# Nanobody variants against a Klebsiella pneumoniae putative glucuronosyltransferase

The target is a putative glucuronosyltransferase from Klebsiella pneumoniae, possibly a single domain of it: MSTPLVSVILPAFNAEMFLRESISSILNQSLKNIELVIINDGSTDSTEDIIKSFSDNRIVYLKNTINLGIIKTLNKGIDNAKGKYIARMDADDISMAK

The starting nanobody, numbered sequentially along its chain: QVQLVESGGGVVQPGRSLRLSCAASGSISSIVSMGWYRQAPGKQRELVASIRTGDGSTNYADSVKGRFTISRDNSKNTMYLQMNSLKPEDTAVYYCYADVRDRTPTGDTYEIGYWGQGTQVTVSS

Here is the predicted structure of the unmutated complex.
């Protein structure tokens, strides 16, 4: 309904080990006027189930049908962002999950 | 660019039936699948049933097999969930969901998920 102040872009690939905590931490931070744009980059684990288990309406869900890599995935998130400002979730979280 | 509006929720006694409807509007020709999810109090949102627009194949959660039937009316762009033999465990907010296909200028495909606002189903004596 309202335009979010910040769009948080979160690319995810096979992130089942850490993704629930990462999503929760973003949604629980003090800045509430956000949208969380999560892009599932063709995951084969329970990443999608975890994303869909959150009913917070600030989540915007995109998925690639196959893994396309971080650059294309981030660009899709940015193209779909509606916030006044863009923030990127740290890619280190995704890297450490491997 | 797809809007989903649920209807048909309510309060019913155990053993009775309800039929949920989800009307889709907007870029509906790009919908590749639709489904119902539910969230009971204190629980995480879970899949109930889904249907693909192409071949009509369906998928059901084990807890609803044989009792619930998902269907789609192509001429009305409406998806239904017929819920028979309702149990107190079926009490939840039910959400309509759709996967909508899009492509980049270079031809790479991706999908965008859209949710309805939810409709309450309460099964109680």
């Amino acid at each position: 309904m309202s335009t979010p102040l910040v769009s948080v872009i979160l690319p995810a690939f096979n992130a089942e080990m850490f993704l629930r905590e990462s999503i929760s931490s973003i949604l629980n931070q003090s800045l509430k006027n956000i949208e969380l744009v999560i892009i599932n980059d063709g995951s084969t684990d329970s990443t999608e189930d975890i994303i869909k288990s959150f009913s917070d309406n600030r989540i915007v869900y995109l998925k690639n049908t196959i893994n396309l890599g971080i650059i294309k995935t981030l660009n899709k998130g940015i193209d779909n962002a509606k916030g006044k400002y863009i923030a990127r979730m740290d890619a280190d979280d995704i890297s450490m999950a491997k | 660019q797809v809007q989903l509006v649920e209807s048909g929720g309510g309060v019913v006694q155990p053993g009775r039936s309800l039929r949920l409807s989800c009307a889709a509007s907007g870029s509906i020709s790009s919908i590749v699948s639709m489904g119902w999810y539910r969230q009971a109090p204190g629980k995480q949102r879970e899949l109930v049933a889904s249907i693909r627009t192409g071949d009509g194949s369906t998928n059901y959660a084990d807890s609803v097999k044989g009792r619930f039937t998902i269907s789609r009316d192509n001429s009305k762009n409406t998806m239904y969930l017929q819920m028979n033999s309702l149990k107190p465990e079926d009490t939840a907010v039910y959400y309509c969901y759709a996967d909508v296909r899009d492509r980049t200028p270079t031809g790479d495909t991706y999908e965008i998920g859209y949710w309805g606002q939810g409709t309450q189903v309460t099964v109680s004596s």

All structures and outcomes here are computed predictions, and none has been tested in the laboratory.

## Asp108Val + Ile112Ser

What does Asp108Val + Ile112Ser do to the binder's CDR3 loop?

Predicted affinity falls far below that of the starting design, which remains the incumbent, and the variant cannot be placed reliably. Valine cannot keep Asp108's salt bridge to target Lys72, and serine removes a hydrophobic side chain that grazed target Tyr61, Leu62 and Asn80. Either loss could be responsible.

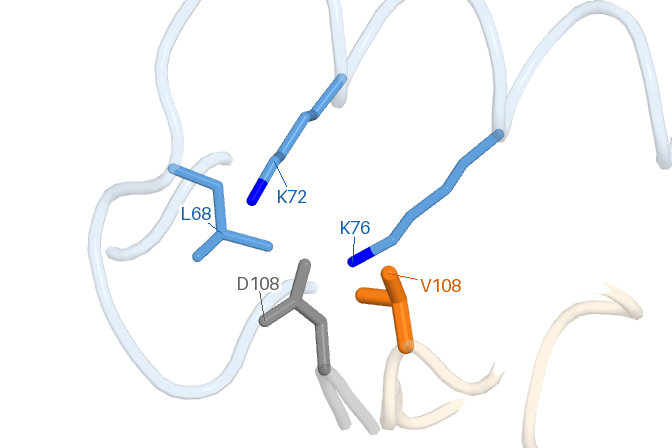
Asp108Val, overlaid on the earlier pose near target Leu68, Lys72 and Lys76, with the old side chain gray, the new one orange and target residues blue. Only one of the repeated predictions is pictured each time, with dashes for its possible hydrogen bonds; the text goes by what most predictions agree on, which may be fewer bonds.

## Thr106Ser

Does Thr106Ser, which trims a methyl group from CDR3, make a difference?

The variant is expected to be a weaker binder and is dropped. Neither threonine nor serine touches the target consistently here, so the contacts do not explain the decline.

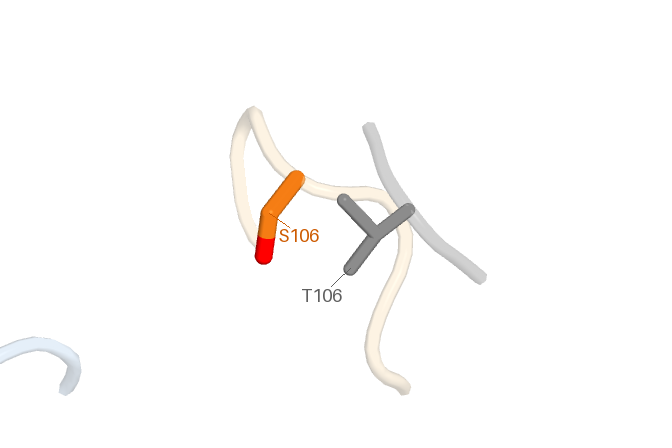
Thr106Ser, with the old binder overlaid on the new pose and no target residue near enough to show.

## Tyr110Asp + Glu111Trp

How does the design respond to Tyr110Asp + Glu111Trp in CDR3?

The modelled interface deteriorates sharply, leaving no dependable pose, and the incumbent stays. Tyr110 rested against target Leu62 and Lys76. Glu111 lay along target Lys63 and Thr65, joining Lys63 through both a backbone hydrogen bond and a salt bridge. A charge beside leucine and a bulky ring in place of glutamate are both plausible causes.

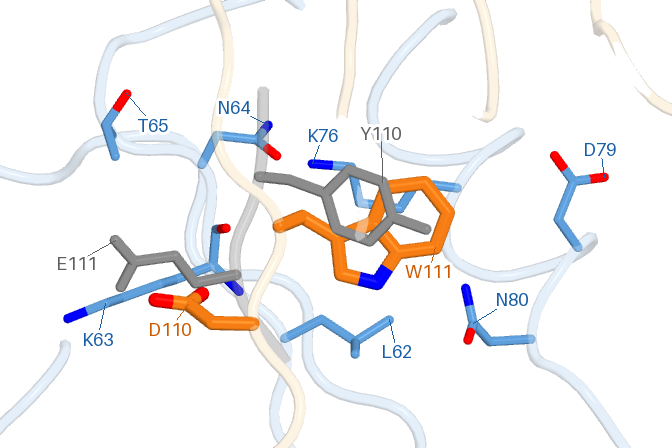
Tyr110Asp + Glu111Trp, with target Leu62 to Thr65, Lys76, Asp79 and Asn80.

## Thr109Trp + Glu111Asp

What comes of Thr109Trp + Glu111Asp, in the same stretch of CDR3?

Predicted affinity increases, and this variant becomes the incumbent. Thr109 only brushed target Thr65 and Lys76, whereas the broad tryptophan ring settles against Thr65. The shorter Asp111 gives up Thr65 and the salt bridge to target Lys63, but still lies against that lysine and bonds to its backbone. Binder Asp108 also gains contact with target Leu68. Added packing may outweigh the lost ion pair, though neither mutation can be credited alone.

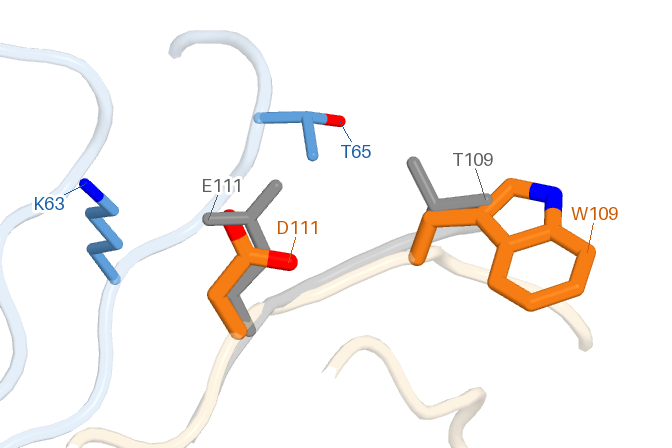
Thr109Trp + Glu111Asp, with target Lys63 and Thr65.

## Tyr97Gln + Asp108Glu

How does the CDR3 pair Tyr97Gln + Asp108Glu compare with the incumbent?

It is inferior by the score and is not kept. Glu108 reproduces aspartate's contacts with target Leu68 and Lys72. Gln97, however, hardly reaches target Lys52, which the tyrosine ring had supported, and binder Tyr37 loses its hydrogen bond to that lysine. Binder Asp99 gains a salt bridge to Lys52 but sits near the like charge of target Glu48. The disturbance around Lys52 seems the likelier cause.

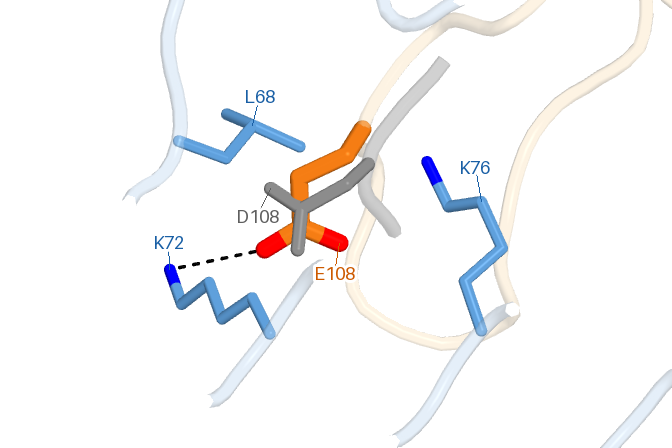
Asp108Glu, with target Leu68, Lys72 and Lys76.

## Tyr110Leu + Asp111Glu

Where does Tyr110Leu + Asp111Glu leave the design?

Predicted affinity is about the same, so the incumbent holds. Leu110 keeps tyrosine's contact with target Lys76 but loses Leu62, while Glu111 restores the salt bridge to target Lys63. Elsewhere, binder Pro105 meets target Asp79, the backbone of binder Trp109 bonds to Lys76, and binder Asp108 leaves target Leu68. These gains and losses appear to cancel.

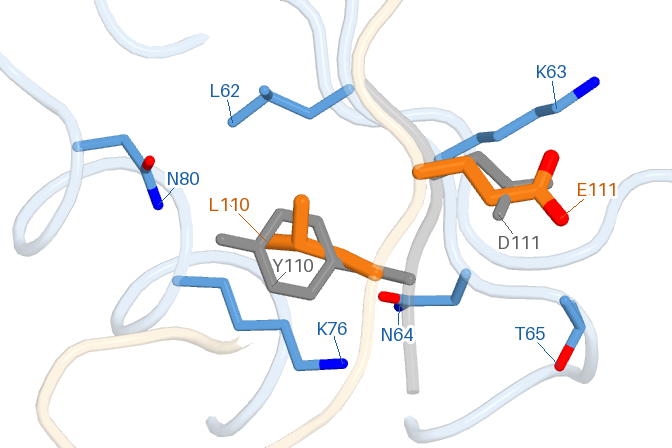
Tyr110Leu + Asp111Glu, with target Leu62 to Thr65, Lys76 and Asn80.

## Tyr110Phe + Asp111Glu

And what about Tyr110Phe + Asp111Glu?

This variant is less likely to bind than the incumbent, by the model, and is set aside. Phe110 touches target Lys76 but no longer Leu62, while Glu111 forms the salt bridge to target Lys63 and reaches Thr65. The previous variant also carried Glu111, so leucine suits position 110 better than phenylalanine in that setting. A ring is evidently not what the position requires.

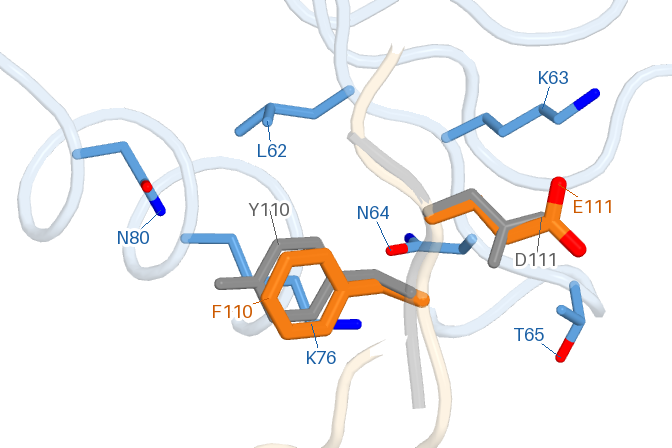
Tyr110Phe + Asp111Glu, with target Leu62 to Thr65, Lys76 and Asn80.

## Tyr97Ile + Thr104Ile

What happens when Tyr97Ile + Thr104Ile puts two isoleucines into CDR3?

The variant is expected to be a much weaker binder, has no trustworthy placement, and is discarded. Thr104 only skimmed target Lys76, whereas Tyr97 lay against target Lys52. Isoleucine lacks the flat face that a ring offers to a lysine's carbon chain, which makes position 97 the stronger suspect.

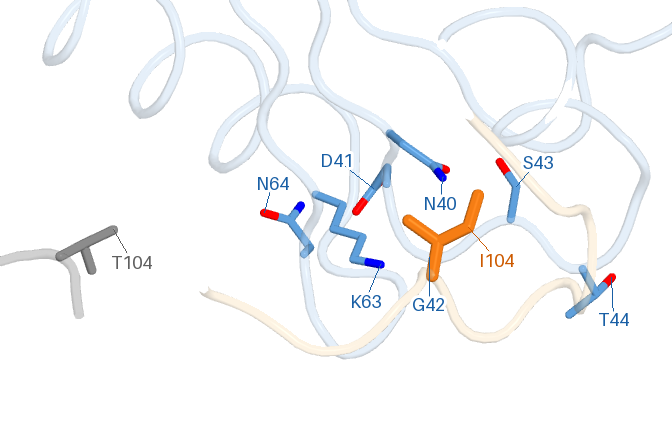
Thr104Ile, overlaid on the earlier pose, with target Asn40 to Thr44, Lys63 and Asn64.

## Arg101Ser + Tyr110His

What is the effect of Arg101Ser + Tyr110His, both in CDR3?

Predicted affinity decreases steeply, the pose becomes uncertain, and the incumbent stands. Histidine is smaller and more polar than tyrosine and may fit poorly between target Leu62 and Lys76. Arg101 made only glancing contact with target Thr65, but this variant cannot show that replacing it is harmless.

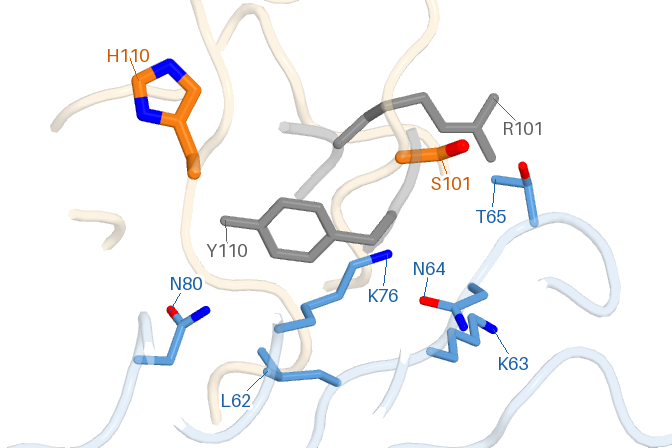
Arg101Ser + Tyr110His, overlaid on the earlier pose, with target Leu62 to Thr65, Lys76 and Asn80.

## Tyr110Arg

How does Tyr110Arg fare on its own?

It is far inferior by the score, yields no credible pose, and is rejected. This time the loss belongs to position 110 alone. Tyrosine lay against target Leu62 and Lys76, and a positive charge probably suits neither the hydrophobic leucine nor the similarly charged lysine.

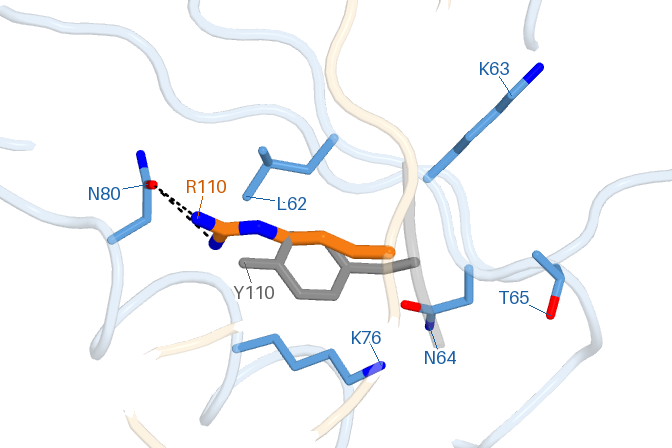
Tyr110Arg, with target Leu62 to Thr65, Lys76 and Asn80.

## Asp99Glu + Ile112Met

Do the CDR3 mutations Asp99Glu + Ile112Met shift the prediction?

The modelled interface is about as good as before, and the incumbent is retained. Glu99 keeps the salt bridge to target Lys63 and adds one to Lys52, but its longer reach brings it close to the negative Glu48, perhaps offsetting the gain. Met112 rests on target Leu62 as isoleucine did in the incumbent, suggesting that either hydrophobic side chain will serve.

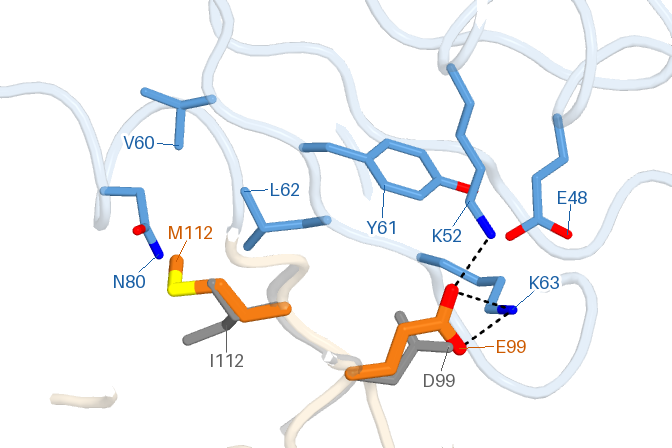
Asp99Glu + Ile112Met, with target Glu48, Lys52, Val60 to Lys63 and Asn80.

## Tyr97Ile + Asp99Gln

What follows from Tyr97Ile + Asp99Gln?

By the model, the variant is far less likely to bind, and it is abandoned without a settled pose. It removes both the ring beside target Lys52 and the charge that paired with target Lys63. Both variants containing Ile97 have fared badly, although each carried another mutation.

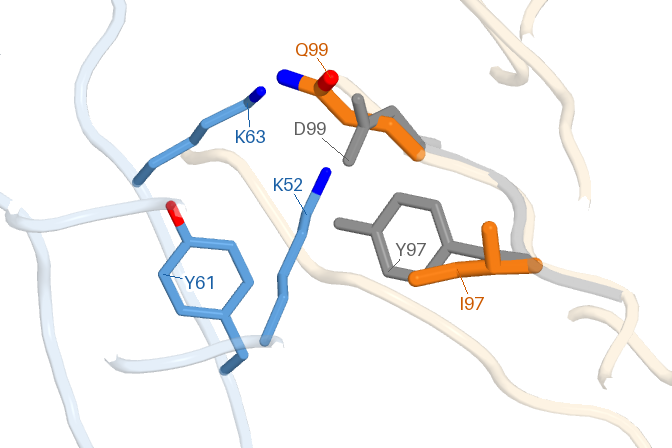
Tyr97Ile + Asp99Gln, overlaid on the earlier pose, with target Lys52, Tyr61 and Lys63.

## Tyr110Ile

How does Tyr110Ile fare on its own?

The modelled interface improves, and Ile110 joins Trp109 and Asp111 in the new incumbent. Isoleucine retains contact with both target Leu62 and Lys76, whereas leucine and phenylalanine, each tried with Glu111, kept only Lys76.

The surrounding loop also adjusts. Binder Pro105 meets target Asp79, binder Thr106 hydrogen-bonds to it, and binder Asp108 trades target Leu68 and the Lys72 salt bridge for contact with Lys76. A compact, branched side chain may let CDR3 settle more closely against the helix bearing Lys76 and Asp79.

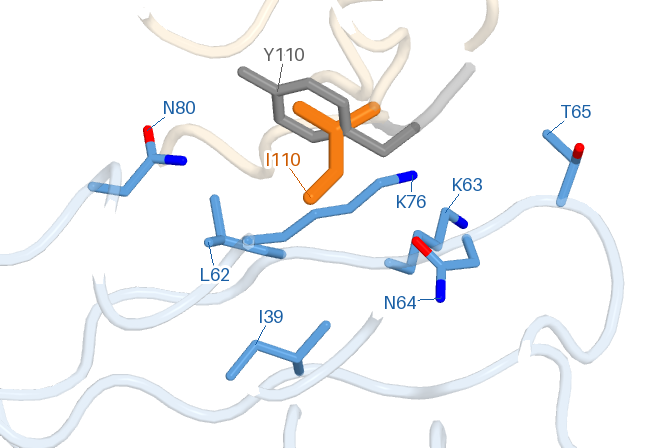
Tyr110Ile, with target Ile39, Leu62 to Thr65, Lys76 and Asn80.

## Arg101Ile

What does Arg101Ile do to this incumbent?

Predicted affinity drops heavily, no reliable pose emerges, and the mutation is not adopted. Arg101 merely grazed target Thr65, so its contacts do not account for so large an effect. It may help hold CDR3 in shape, which would also fit the earlier result with serine here.

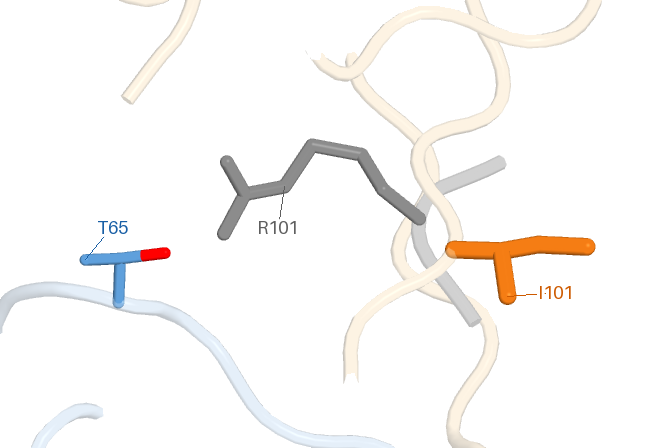
Arg101Ile, with target Thr65.

## Arg101Gly + Ile112Pro

How does CDR3 respond to Arg101Gly + Ile112Pro?

The modelled interface deteriorates severely, its geometry is left in doubt, and the incumbent remains. Arg101, with its faint contact to target Thr65, is lost again, which might be enough by itself. Proline also replaces the isoleucine resting on target Leu62. It could distort the backbone between binder Asp111 and Gly113, which pair with the target strand at Lys63 and Tyr61 respectively.

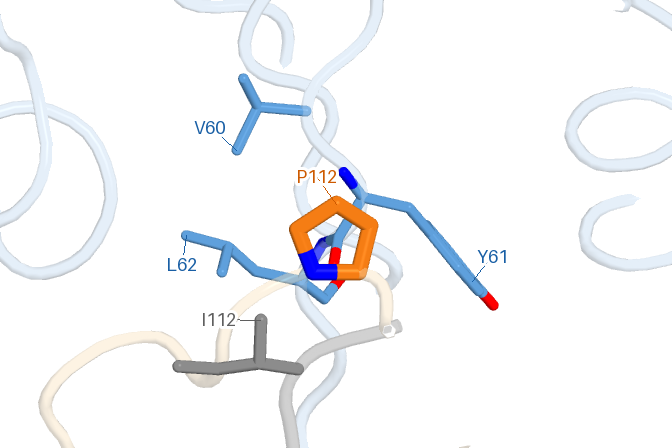
Ile112Pro, overlaid on the earlier pose, with target Val60, Tyr61 and Leu62.

## Thr53Ser

Does Thr53Ser, in the binder's CDR2, have any effect?

Predicted affinity is essentially unchanged, and threonine stays. Neither side chain makes lasting contact with the target, which fits the neutral result.

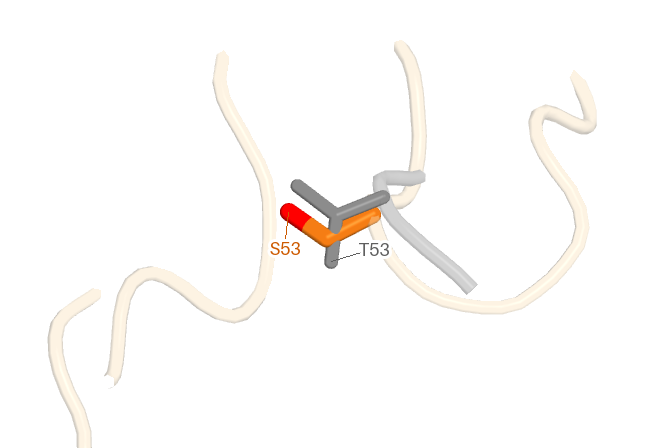
Thr53Ser, with no target residue near enough to show.

## Tyr97Leu + Asp111Gly

What results from Tyr97Leu + Asp111Gly?

The variant is expected to bind far more weakly, cannot be positioned with confidence, and is dropped. Leucine, like isoleucine, takes the aromatic face away from target Lys52. Glycine removes the side chain lying against target Lys63 and may loosen the backbone that hydrogen-bonds to it. The two effects cannot be separated.

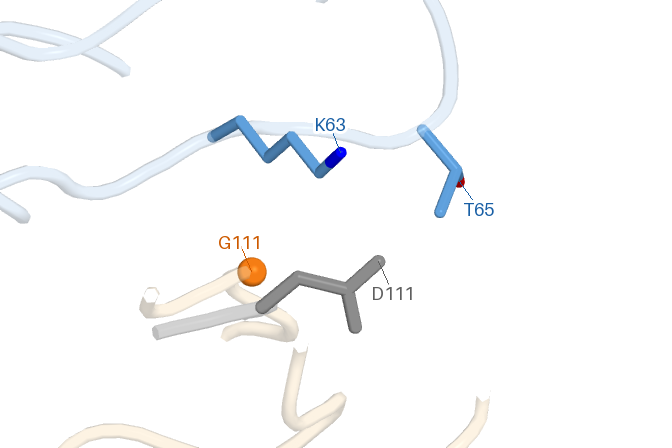
Asp111Gly, overlaid on the earlier pose, with target Lys63 and Thr65.

## Thr104Leu + Thr106Ser

What does Thr104Leu + Thr106Ser do in CDR3?

The variant is expected to be a stronger binder and becomes the incumbent. Thr104 touched only target Lys76, while the larger leucine extends along the helix to Asp79 and Asn80. Ser106 keeps threonine's hydrogen bond to Asp79 and adds another involving the backbone. Binder Ile110 also gains contact with target Lys63.

Fuller coverage of the helix probably explains the gain. Thr106Ser alone was unfavorable in the starting design, but position 106 had no steady partner then, so that result cannot tell us which mutation helps here.

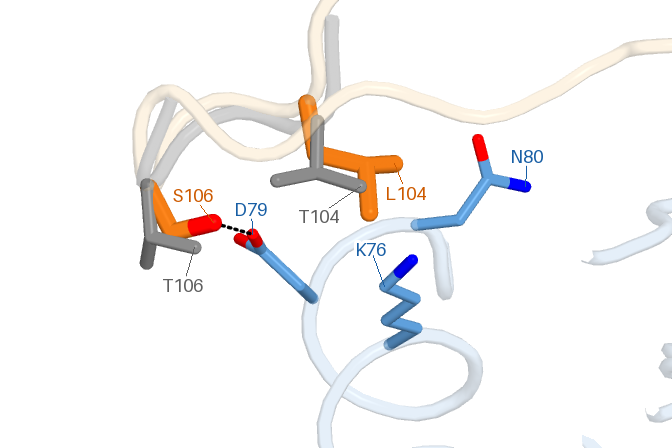
Thr104Leu + Thr106Ser, with target Lys76, Asp79 and Asn80.

## The final design

The best design carries Thr104Leu + Thr106Ser + Thr109Trp + Tyr110Ile + Glu111Asp. It is far superior to the start by the score, and its interface is modelled with confidence.

Its sequence: QVQLVESGGGVVQPGRSLRLSCAASGSISSIVSMGWYRQAPGKQRELVASIRTGDGSTNYADSVKGRFTISRDNSKNTMYLQMNSLKPEDTAVYYCYADVRDRLPSGDWIDIGYWGQGTQVTVSS

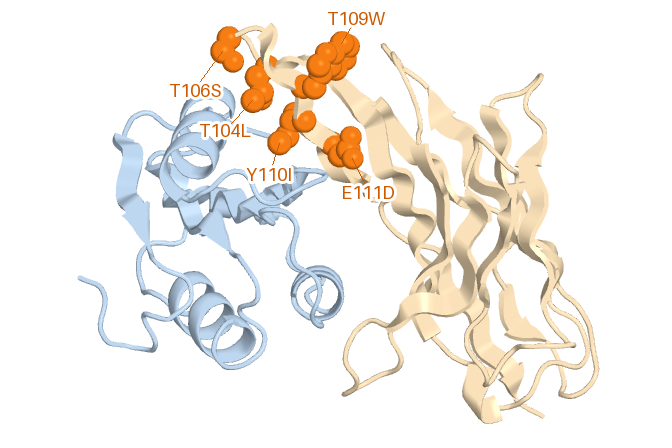
The whole final complex, with the target pale blue, the binder pale orange and the side chains that differ from the start as orange spheres.

## What this target wants from a binder

The predictions favor aromatic side chains around target Lys52, supplied by binder Tyr37, Tyr97 and Trp115. Every variant replacing Tyr97 lost ground, though each had a second mutation. Nearby, framework Gln39, Gln44 and Arg45 hydrogen-bond to target Ser55, Arg20 and the Lys52 to Phe54 backbone, respectively. The framework was never varied, so its importance is inferred from contacts alone.

Along the target strand from Tyr61 to Lys63, the model favors backbone pairing through binder positions 111 and 113, with hydrophobic residues at 110 and 112 covering Leu62. Isoleucine is the best residue tried at 110. An acidic residue at 99 pairs with Lys63, despite the nearby Glu48, so a further salt bridge from 111 appears dispensable.

On the target helix bearing Lys76, Asp79 and Asn80, the preferred design packs with Leu104, Pro105 and Asp108, and hydrogen-bonds through Ser106 and the Trp109 backbone.

The predictions argue against arginine at 110 and against replacing Arg101, however little it touches. With less certainty, because the mutations came in pairs, they also disfavor aspartate or histidine at 110, tryptophan or glycine at 111, and serine or proline at 112.